# A minibinder for an ATP-dependent metalloprotease

The starting design is a 65-residue minibinder that lays its first strand alongside a strand of its target, an ATP-dependent metalloprotease from Pirellulaceae.

Target: MGIRRRFGYTKIMNTPDSNSSPAKPDEGDTPSRTATAYHEAGHAVMAVSLGRQIHKVTIAPGKQAFGGTRLGHCEIKKGRTKGANDQLEDDVLILLAGMVAEARFTGQYCHRGADRDLKDVANLLCTRAASSRQHVTLRRRMLAKTEHILSDDAHVAAMTIIADELLEKTTISGRAVRHHFHQAQQQHS

Starting design: GKEEFFVLIRKDPELSDEENEEKVLRIGLEEVAKYYGNRPYIIYDYSIENPPESVLVSIDIWVLN

This is the structural model for those sequences.
Amino acid sequence: MGIRRRFGYTKIMNTPDSNSSPAKPDEGDTPSRTATAYHEAGHAVMAVSLGRQIHKVTIAPGKQAFGGTRLGHCEIKKGRTKGANDQLEDDVLILLAGMVAEARFTGQYCHRGADRDLKDVANLLCTRAASSRQHVTLRRRMLAKTEHILSDDAHVAAMTIIADELLEKTTISGRAVRHHFHQAQQQHS
Amino acid sequence: GKEEFFVLIRKDPELSDEENEEKVLRIGLEEVAKYYGNRPYIIYDYSIENPPESVLVSIDIWVLN
Repeated sequence: MGIRRRFGYTKIMNTPDSNSSPAKPDEGDTPSRTATAYHEAGHAVMAVSLGRQIHKVTIAPGKQAFGGTRLGHCEIKKGRTKGANDQLEDDVLILLAGMVAEARFTGQYCHRGADRDLKDVANLLCTRAASSRQHVTLRRRMLAKTEHILSDDAHVAAMTIIADELLEKTTISGRAVRHHFHQAQQQHS
Repeated sequence: GKEEFFVLIRKDPELSDEENEEKVLRIGLEEVAKYYGNRPYIIYDYSIENPPESVLVSIDIWVLN
């Protein structure tokens, strides 16, 4: 059902144009706190649904150079993977969940500089793809699966509650995330 | 160097699949222009994927200098 299109070589040069708006801001779109909150809520809900432990979730600005697994601003504990035989697939689902949640709740997700989630997905998928065609096929399949999982009513409710609490408190514990997830499951079962 | 730009947008149910794809590609090209500003670049390819709820456009860019 997906359609892949290519146009031939098209040279699009970014030339300074005298008739363009001279006072354009150079920042482009800055992600809102709301968009960030849903992005991180997506990571969190996917991780819990796959049996991963979460230390905390935050929408505070920050960088992680070393130390732990880093999926956006969700700190996911290593060493506990519930029942899955394909940890790489689970990692890809968790990484894609941020952009899918953001697009679902705010309407769109656009690349914002050096997007670490998409880079990490590409690195993971390249270990299983022998060609560019296989890589695109795997990414399409994983993206469709991510959308399917996150469209579940309980998961939608959990993401909403988690995002709202992130907007209020900036940082919430893994215990709070699990509580909201399980409460949403009970209310939508 | 070579870079990849992604845009994921929820489908508009009032538009056909082709209209949604054209819309998302146009938005992607506009976002690329905003992001790179005055840096020269070449768009040399793109792909369009249609997951169930969204359109994903991936734009392949060669950033010059």

Binder Phe6, Leu8 and Arg10 form backbone hydrogen bonds with target His111, Tyr109 and Gly107, respectively. The binder's second strand runs along the target's N-terminal stretch, and the loop after it meets the helix bearing target Leu143 and Glu147. All structures and outcomes here are model predictions, not experimental results.

Each candidate makes one swap in the binder and is compared with the parent, the best design so far.

## 1. Leu56Phe

Does Leu56Phe favour or disfavour binding? It is predicted to favour binding. Leucine, on the third strand, rests on target Leu143, while phenylalanine also reaches Met99 and Arg139. The larger ring probably covers this largely nonpolar patch better. The candidate becomes the parent.

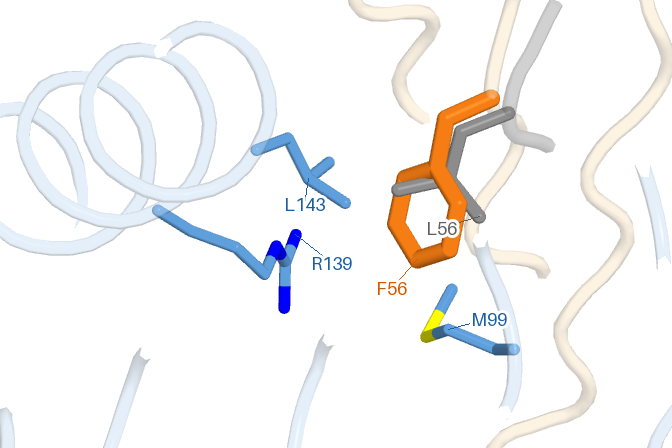
Leu56Phe with target Met99, Arg139 and Leu143, showing the old side chain in gray, the new one in orange and target residues in blue. Throughout, dashed lines are the polar contacts of just the one model drawn; the text goes by what most predictions agree on, which may be fewer bonds.

## 2. Asn50Tyr

Is the Asn50Tyr variant a stronger binder? Yes, it is predicted to be stronger. The loop asparagine only grazes target Met1, Gly2 and Arg140, whereas tyrosine settles against Ile3. That nonpolar contact may outweigh the packing lost between binder Phe5 and target Cys110, and binder Pro51 and target Ala144. The swap is kept.

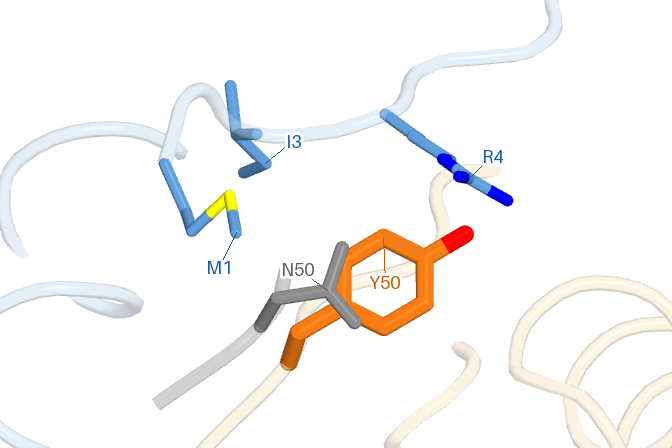
Asn50Tyr with target Met1, Ile3 and Arg4.

## 3. Pro40Gly

Is Pro40Gly neutral for binding? Yes, it is predicted to be neutral. The loop proline lies against target Met13, and glycine merely brushes Asn14. Binder Glu49 leaves target Val136, but binder Glu4 gains a salt bridge to target Arg139, and binder Tyr35 a hydrogen bond to the target's Gly113 backbone. These changes may cancel, and the parent stays.

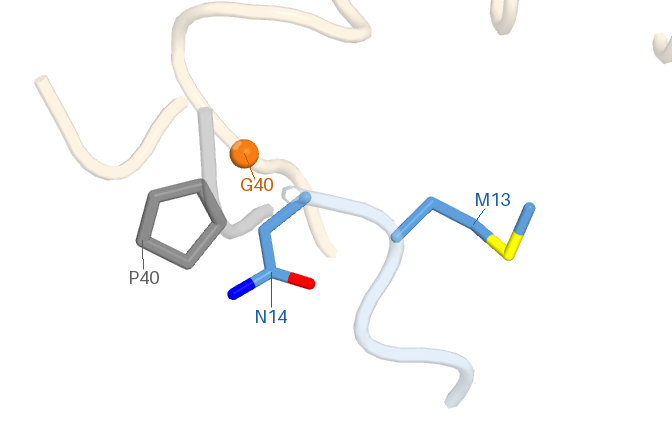
Pro40Gly with target Met13 and Asn14.

## 4. Glu4Ser

Does Glu4Ser help or hinder binding? It does neither, by prediction. Both side chains, early in the first strand, make only glancing contact with target His111, so little seems at stake. Binder Tyr50 picks up target Met1 without evident benefit, and the parent stays.

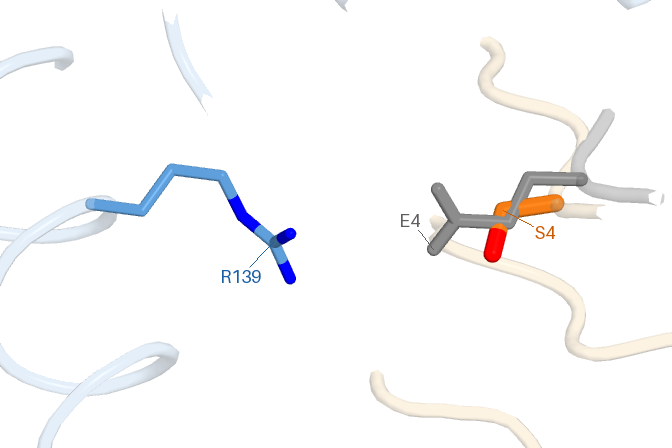
Glu4Ser with target Arg139.

## 5. Val7Phe

Does Val7Phe make a stronger binder? No, it is predicted to be far weaker. Both residues press on target Cys110, but with phenylalanine the binder shifts position. The ring may be too bulky for a site between the paired strands' hydrogen bonds. Valine stays.

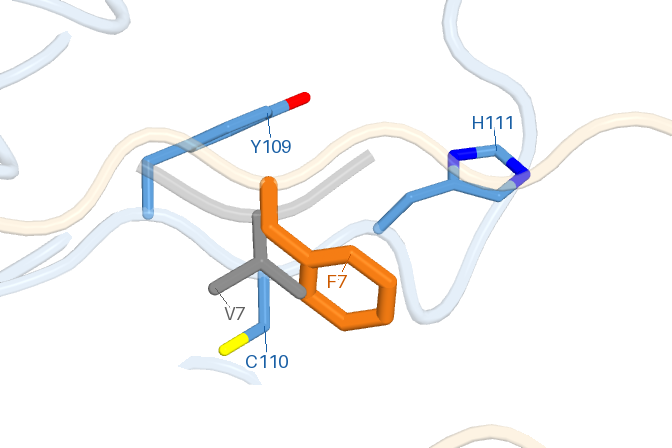
Val7Phe with target Tyr109, Cys110 and His111.

## 6. Pro51Asp

Is Pro51Asp a neutral change? No, it is predicted to be highly detrimental. Proline rests on target Leu143 and Glu147, and with aspartate the binder cannot be placed reliably. Plausibly the loop loses rigidity and puts a negative charge beside a nonpolar residue and another acid. Proline stays.

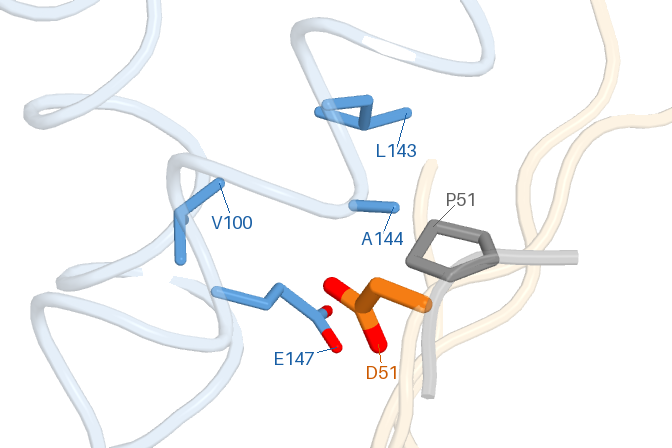
Pro51Asp laid onto the parent's pose, with target Val100, Leu143, Ala144 and Glu147.

## 7. Asp17Pro

Does Asp17Pro favour or disfavour binding? It is computed to favour binding. Neither residue touches the target consistently, and the only new contact brings binder Glu31 near the like-charged target Asp29, so the contacts do not explain the gain. Proline might steady the start of the binder's helix. This becomes the parent.

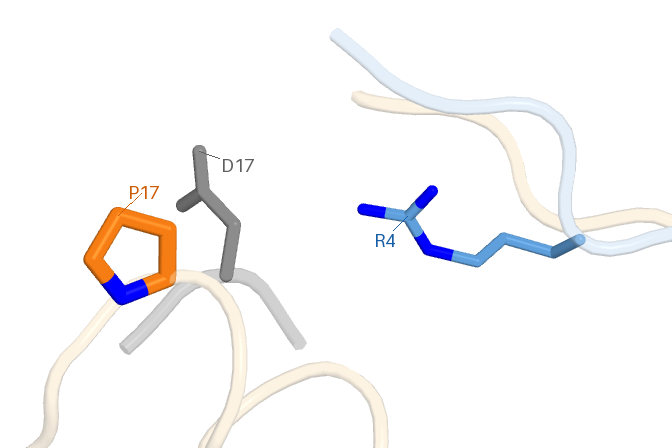
Asp17Pro with target Arg4.

## 8. Glu49Tyr

Is the Glu49Tyr variant a stronger binder? No, it is expected to be much weaker. Glutamate, on the second strand, forms a salt bridge with target Arg139 and leans on Arg140. Tyrosine keeps only the latter contact. The binder shifts, its Phe56 leaves target Arg139, and its Ser47 gains a hydrogen bond to target Arg5. These arginines seem to need an acidic partner, and glutamate stays.

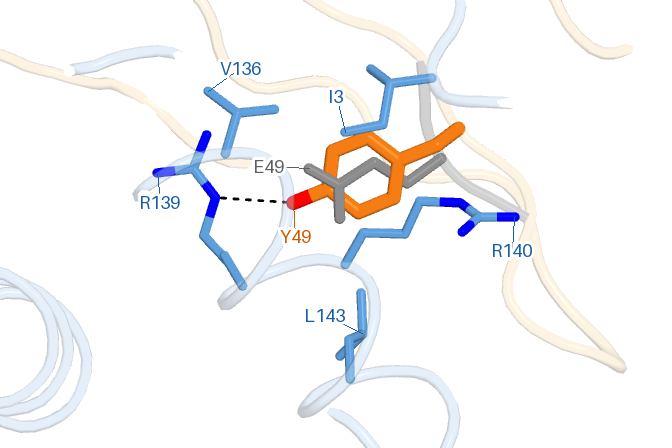
Glu49Tyr with target Ile3, Val136, Arg139, Arg140 and Leu143.

## 9. Glu4Asn

Is Glu4Asn neutral for binding? No, it is predicted to do great harm. In this parent, Glu4 has a backbone hydrogen bond to target His111 and a salt bridge to Arg139, while asparagine holds no lasting contact. Serine was tolerated in an earlier parent, so lost charge is an incomplete explanation. Glu4 may matter more now, or asparagine may suit the strand poorly. The swap is dropped.

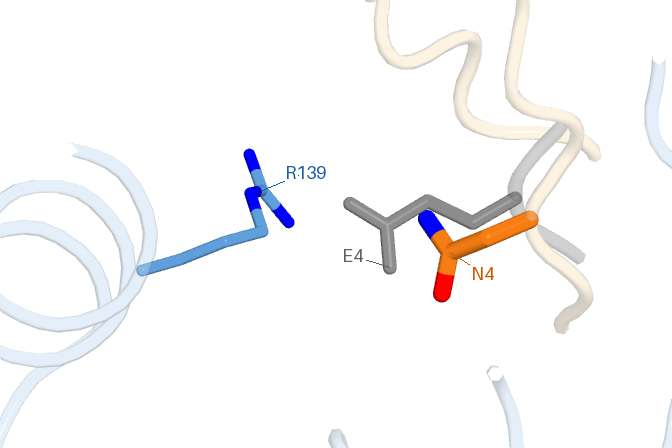
Glu4Asn with target Arg139.

## 10. Tyr35Arg

Does Tyr35Arg help or hinder binding? It is predicted to hinder it. From the binder's helix, tyrosine lies on target Gly113 and hydrogen-bonds to its backbone. Arginine only skims Asp26 and Gly113, apparently a poor substitute for the flat ring. Tyrosine stays.

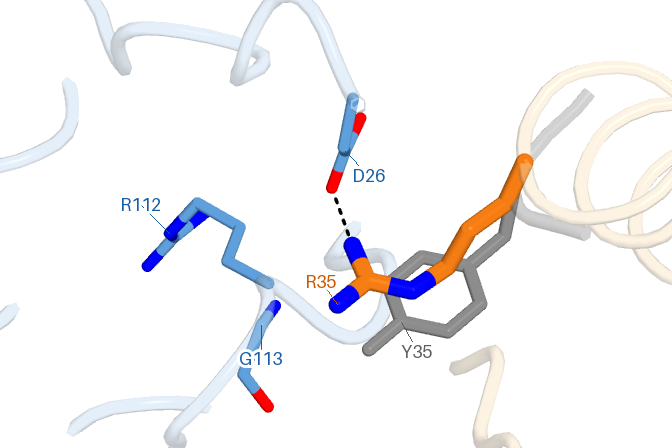
Tyr35Arg with target Asp26, Arg112 and Gly113.

## 11. Leu8Asp

Does Leu8Asp make a stronger binder? No, it is predicted to be far weaker. Leucine nestles against target Met99, Val100 and Ala103 while its backbone pairs with Tyr109. With aspartate, no dependable binding arrangement emerges, probably because burying a charge in this hydrophobic patch is costly. Leucine stays.

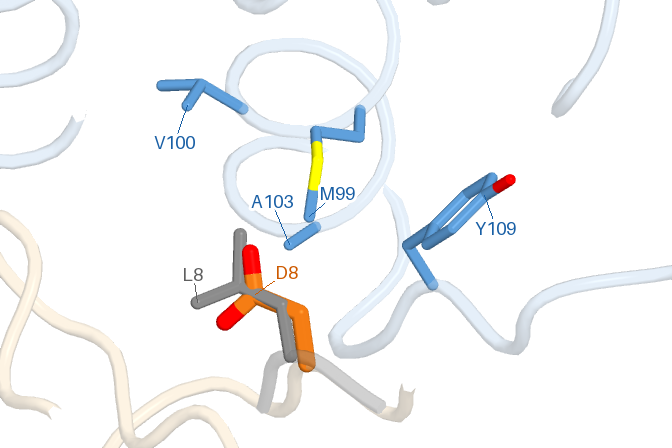
Leu8Asp laid onto the parent's pose, with target Met99, Val100, Ala103 and Tyr109.

## 12. Arg10Gln

Is Arg10Gln a neutral change? No, it is modelled as detrimental. Arginine lies against target Gly107 and the like-charged Arg104. Glutamine removes that charge pairing, keeps the packing and the backbone bond to Gly107, and adds Ala103. The contacts leave the loss unexplained, and arginine stays.

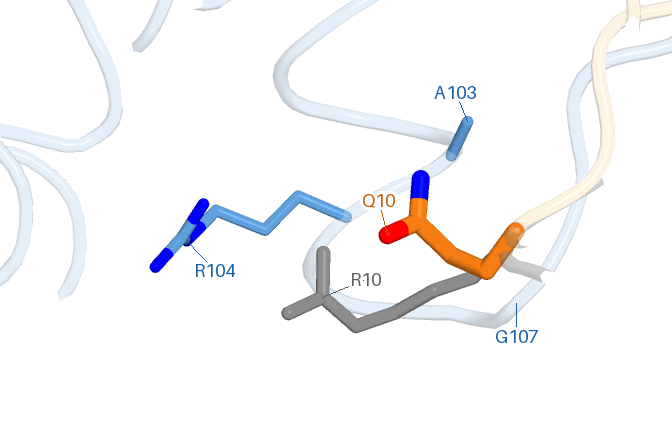
Arg10Gln with target Ala103, Arg104 and Gly107.

## 13. Asp45Trp

Does Asp45Trp favour or disfavour binding? It is predicted to do neither. In this parent, the second-strand aspartate hardly reaches target Arg6 and Phe7. Tryptophan lies against Arg6, but the added surface seems to contribute little. The parent stays.

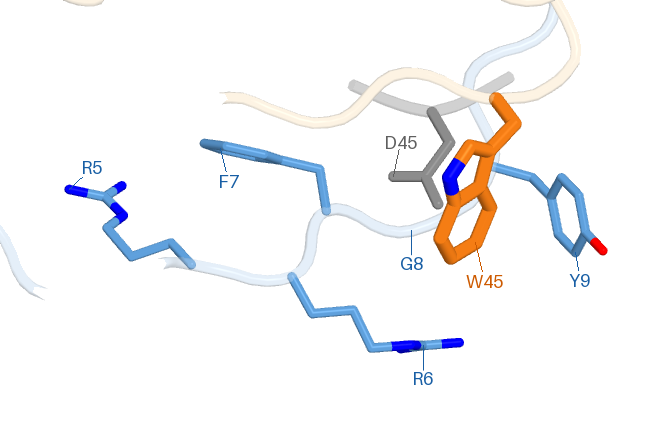
Asp45Trp with target Arg5, Arg6, Phe7, Gly8 and Tyr9.

## 14. Arg10Tyr

Is the Arg10Tyr variant a stronger binder? No, it is computed to be much weaker. Tyrosine keeps the backbone bond to target Gly107 and contact with Arg104, but trades packing on Gly107 for Ala103. Binder Tyr41 also meets target Asn14. Since glutamine falls short too, arginine's length or charged tip may matter. It stays.

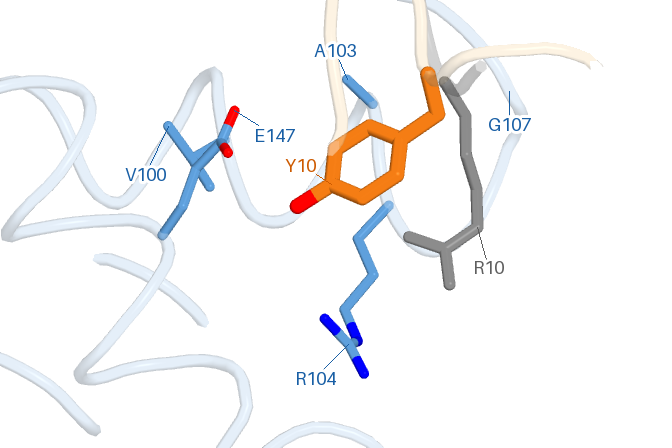
Arg10Tyr with target Val100, Ala103, Arg104, Gly107 and Glu147.

## 15. Val55Leu

Is Val55Leu neutral for binding? No, it is predicted to be beneficial. The loop valine has no regular target contact, whereas leucine rests on target Arg104 and its backbone hydrogen-bonds to Glu147. The binder repositions, with its Phe6 now against target Met99, Tyr109 and Arg139, and its Arg10 relieved of the like-charge pairing with target Arg104. These gains appear to outweigh losing binder Glu49's salt bridge to target Arg139 and binder Pro51's contact with target Leu143. This becomes the parent.

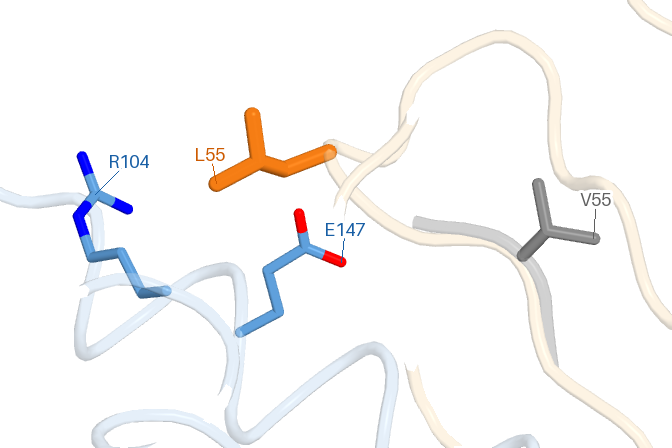
Val55Leu, with the old binder laid onto the new pose, beside target Arg104 and Glu147.

## 16. Arg39Glu

Does Arg39Glu help or hinder binding? It is expected to do neither. The loop arginine has no persistent target contact, and glutamate just brushes target Asn14. The site is probably too peripheral for its charge to matter. The parent stays.

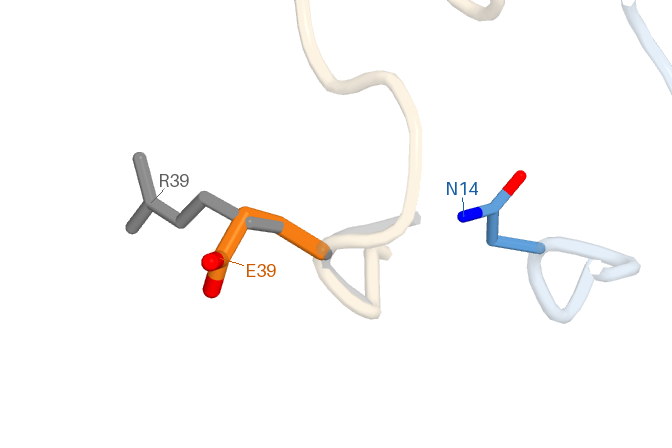
Arg39Glu, with the old binder laid onto the new pose, beside target Asn14.

## 17. Tyr35Met

Does Tyr35Met make a stronger binder? No, it is predicted to be far weaker. Both residues lie against target Arg112, but the binder shifts. Its Phe6 trades target Met99 and Tyr109 for His111. Its Arg10 loses a hydrogen bond to the target's Arg104 backbone and again nears that residue's charge. Binder Glu49 regains its salt bridge to target Arg139, seemingly too little to compensate. As with arginine, a flexible chain appears unable to replace the ring, and tyrosine stays.

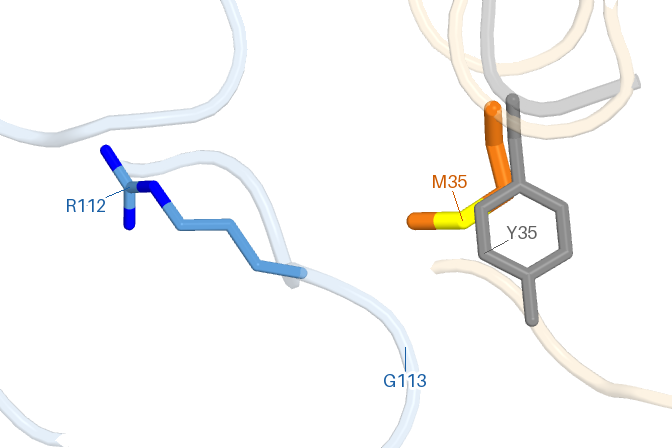
Tyr35Met, with the old binder laid onto the new pose, beside target Arg112 and Gly113.

## What the target wants

The best design carries Leu56Phe + Asn50Tyr + Asp17Pro + Val55Leu. It is predicted to bind far better than the start, with a confidently modelled interface.

Final design: GKEEFFVLIRKDPELSPEENEEKVLRIGLEEVAKYYGNRPYIIYDYSIEYPPESLFVSIDIWVLN

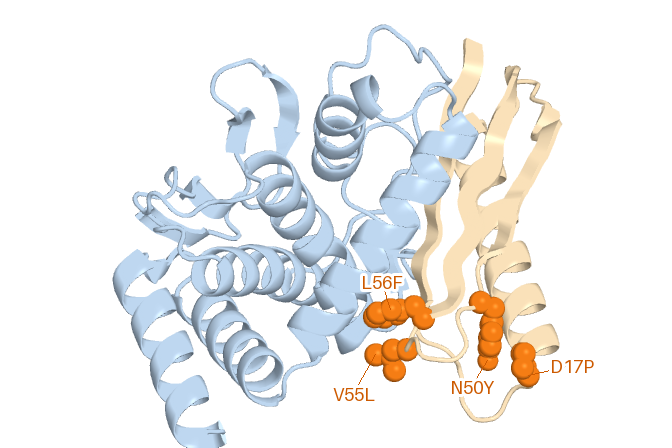
The final complex, with the target in pale blue, the binder in pale orange and the side chains that differ from the start as orange spheres.

The predictions favour a binder strand paired with target Gly107 to His111, carrying Phe6, a compact Val7, a hydrophobic Leu8 and Arg10. Binder Leu55 and Phe56 extend the nonpolar contact, with Phe56 ending up on target Val100, Ala103, Arg104 and Glu147. Binder position 35 does best with its aromatic ring. Tyr50, Pro51 and Pro17 are also favoured, though none has a steady target contact in the final model.

Acidic side chains suit the target's arginine-rich helix. Binder Glu49 finally pairs with target Arg140, and binder Asp60, never varied, with Arg139 and Arg140. Binder positions 39, 40 and 45 tolerate the swaps tried.

The predictions argue against aspartate at binder positions 8 or 51, a bulky ring at 7, asparagine at 4, glutamine or tyrosine at 10, arginine or methionine at 35, and trading the acid at 49 for tyrosine.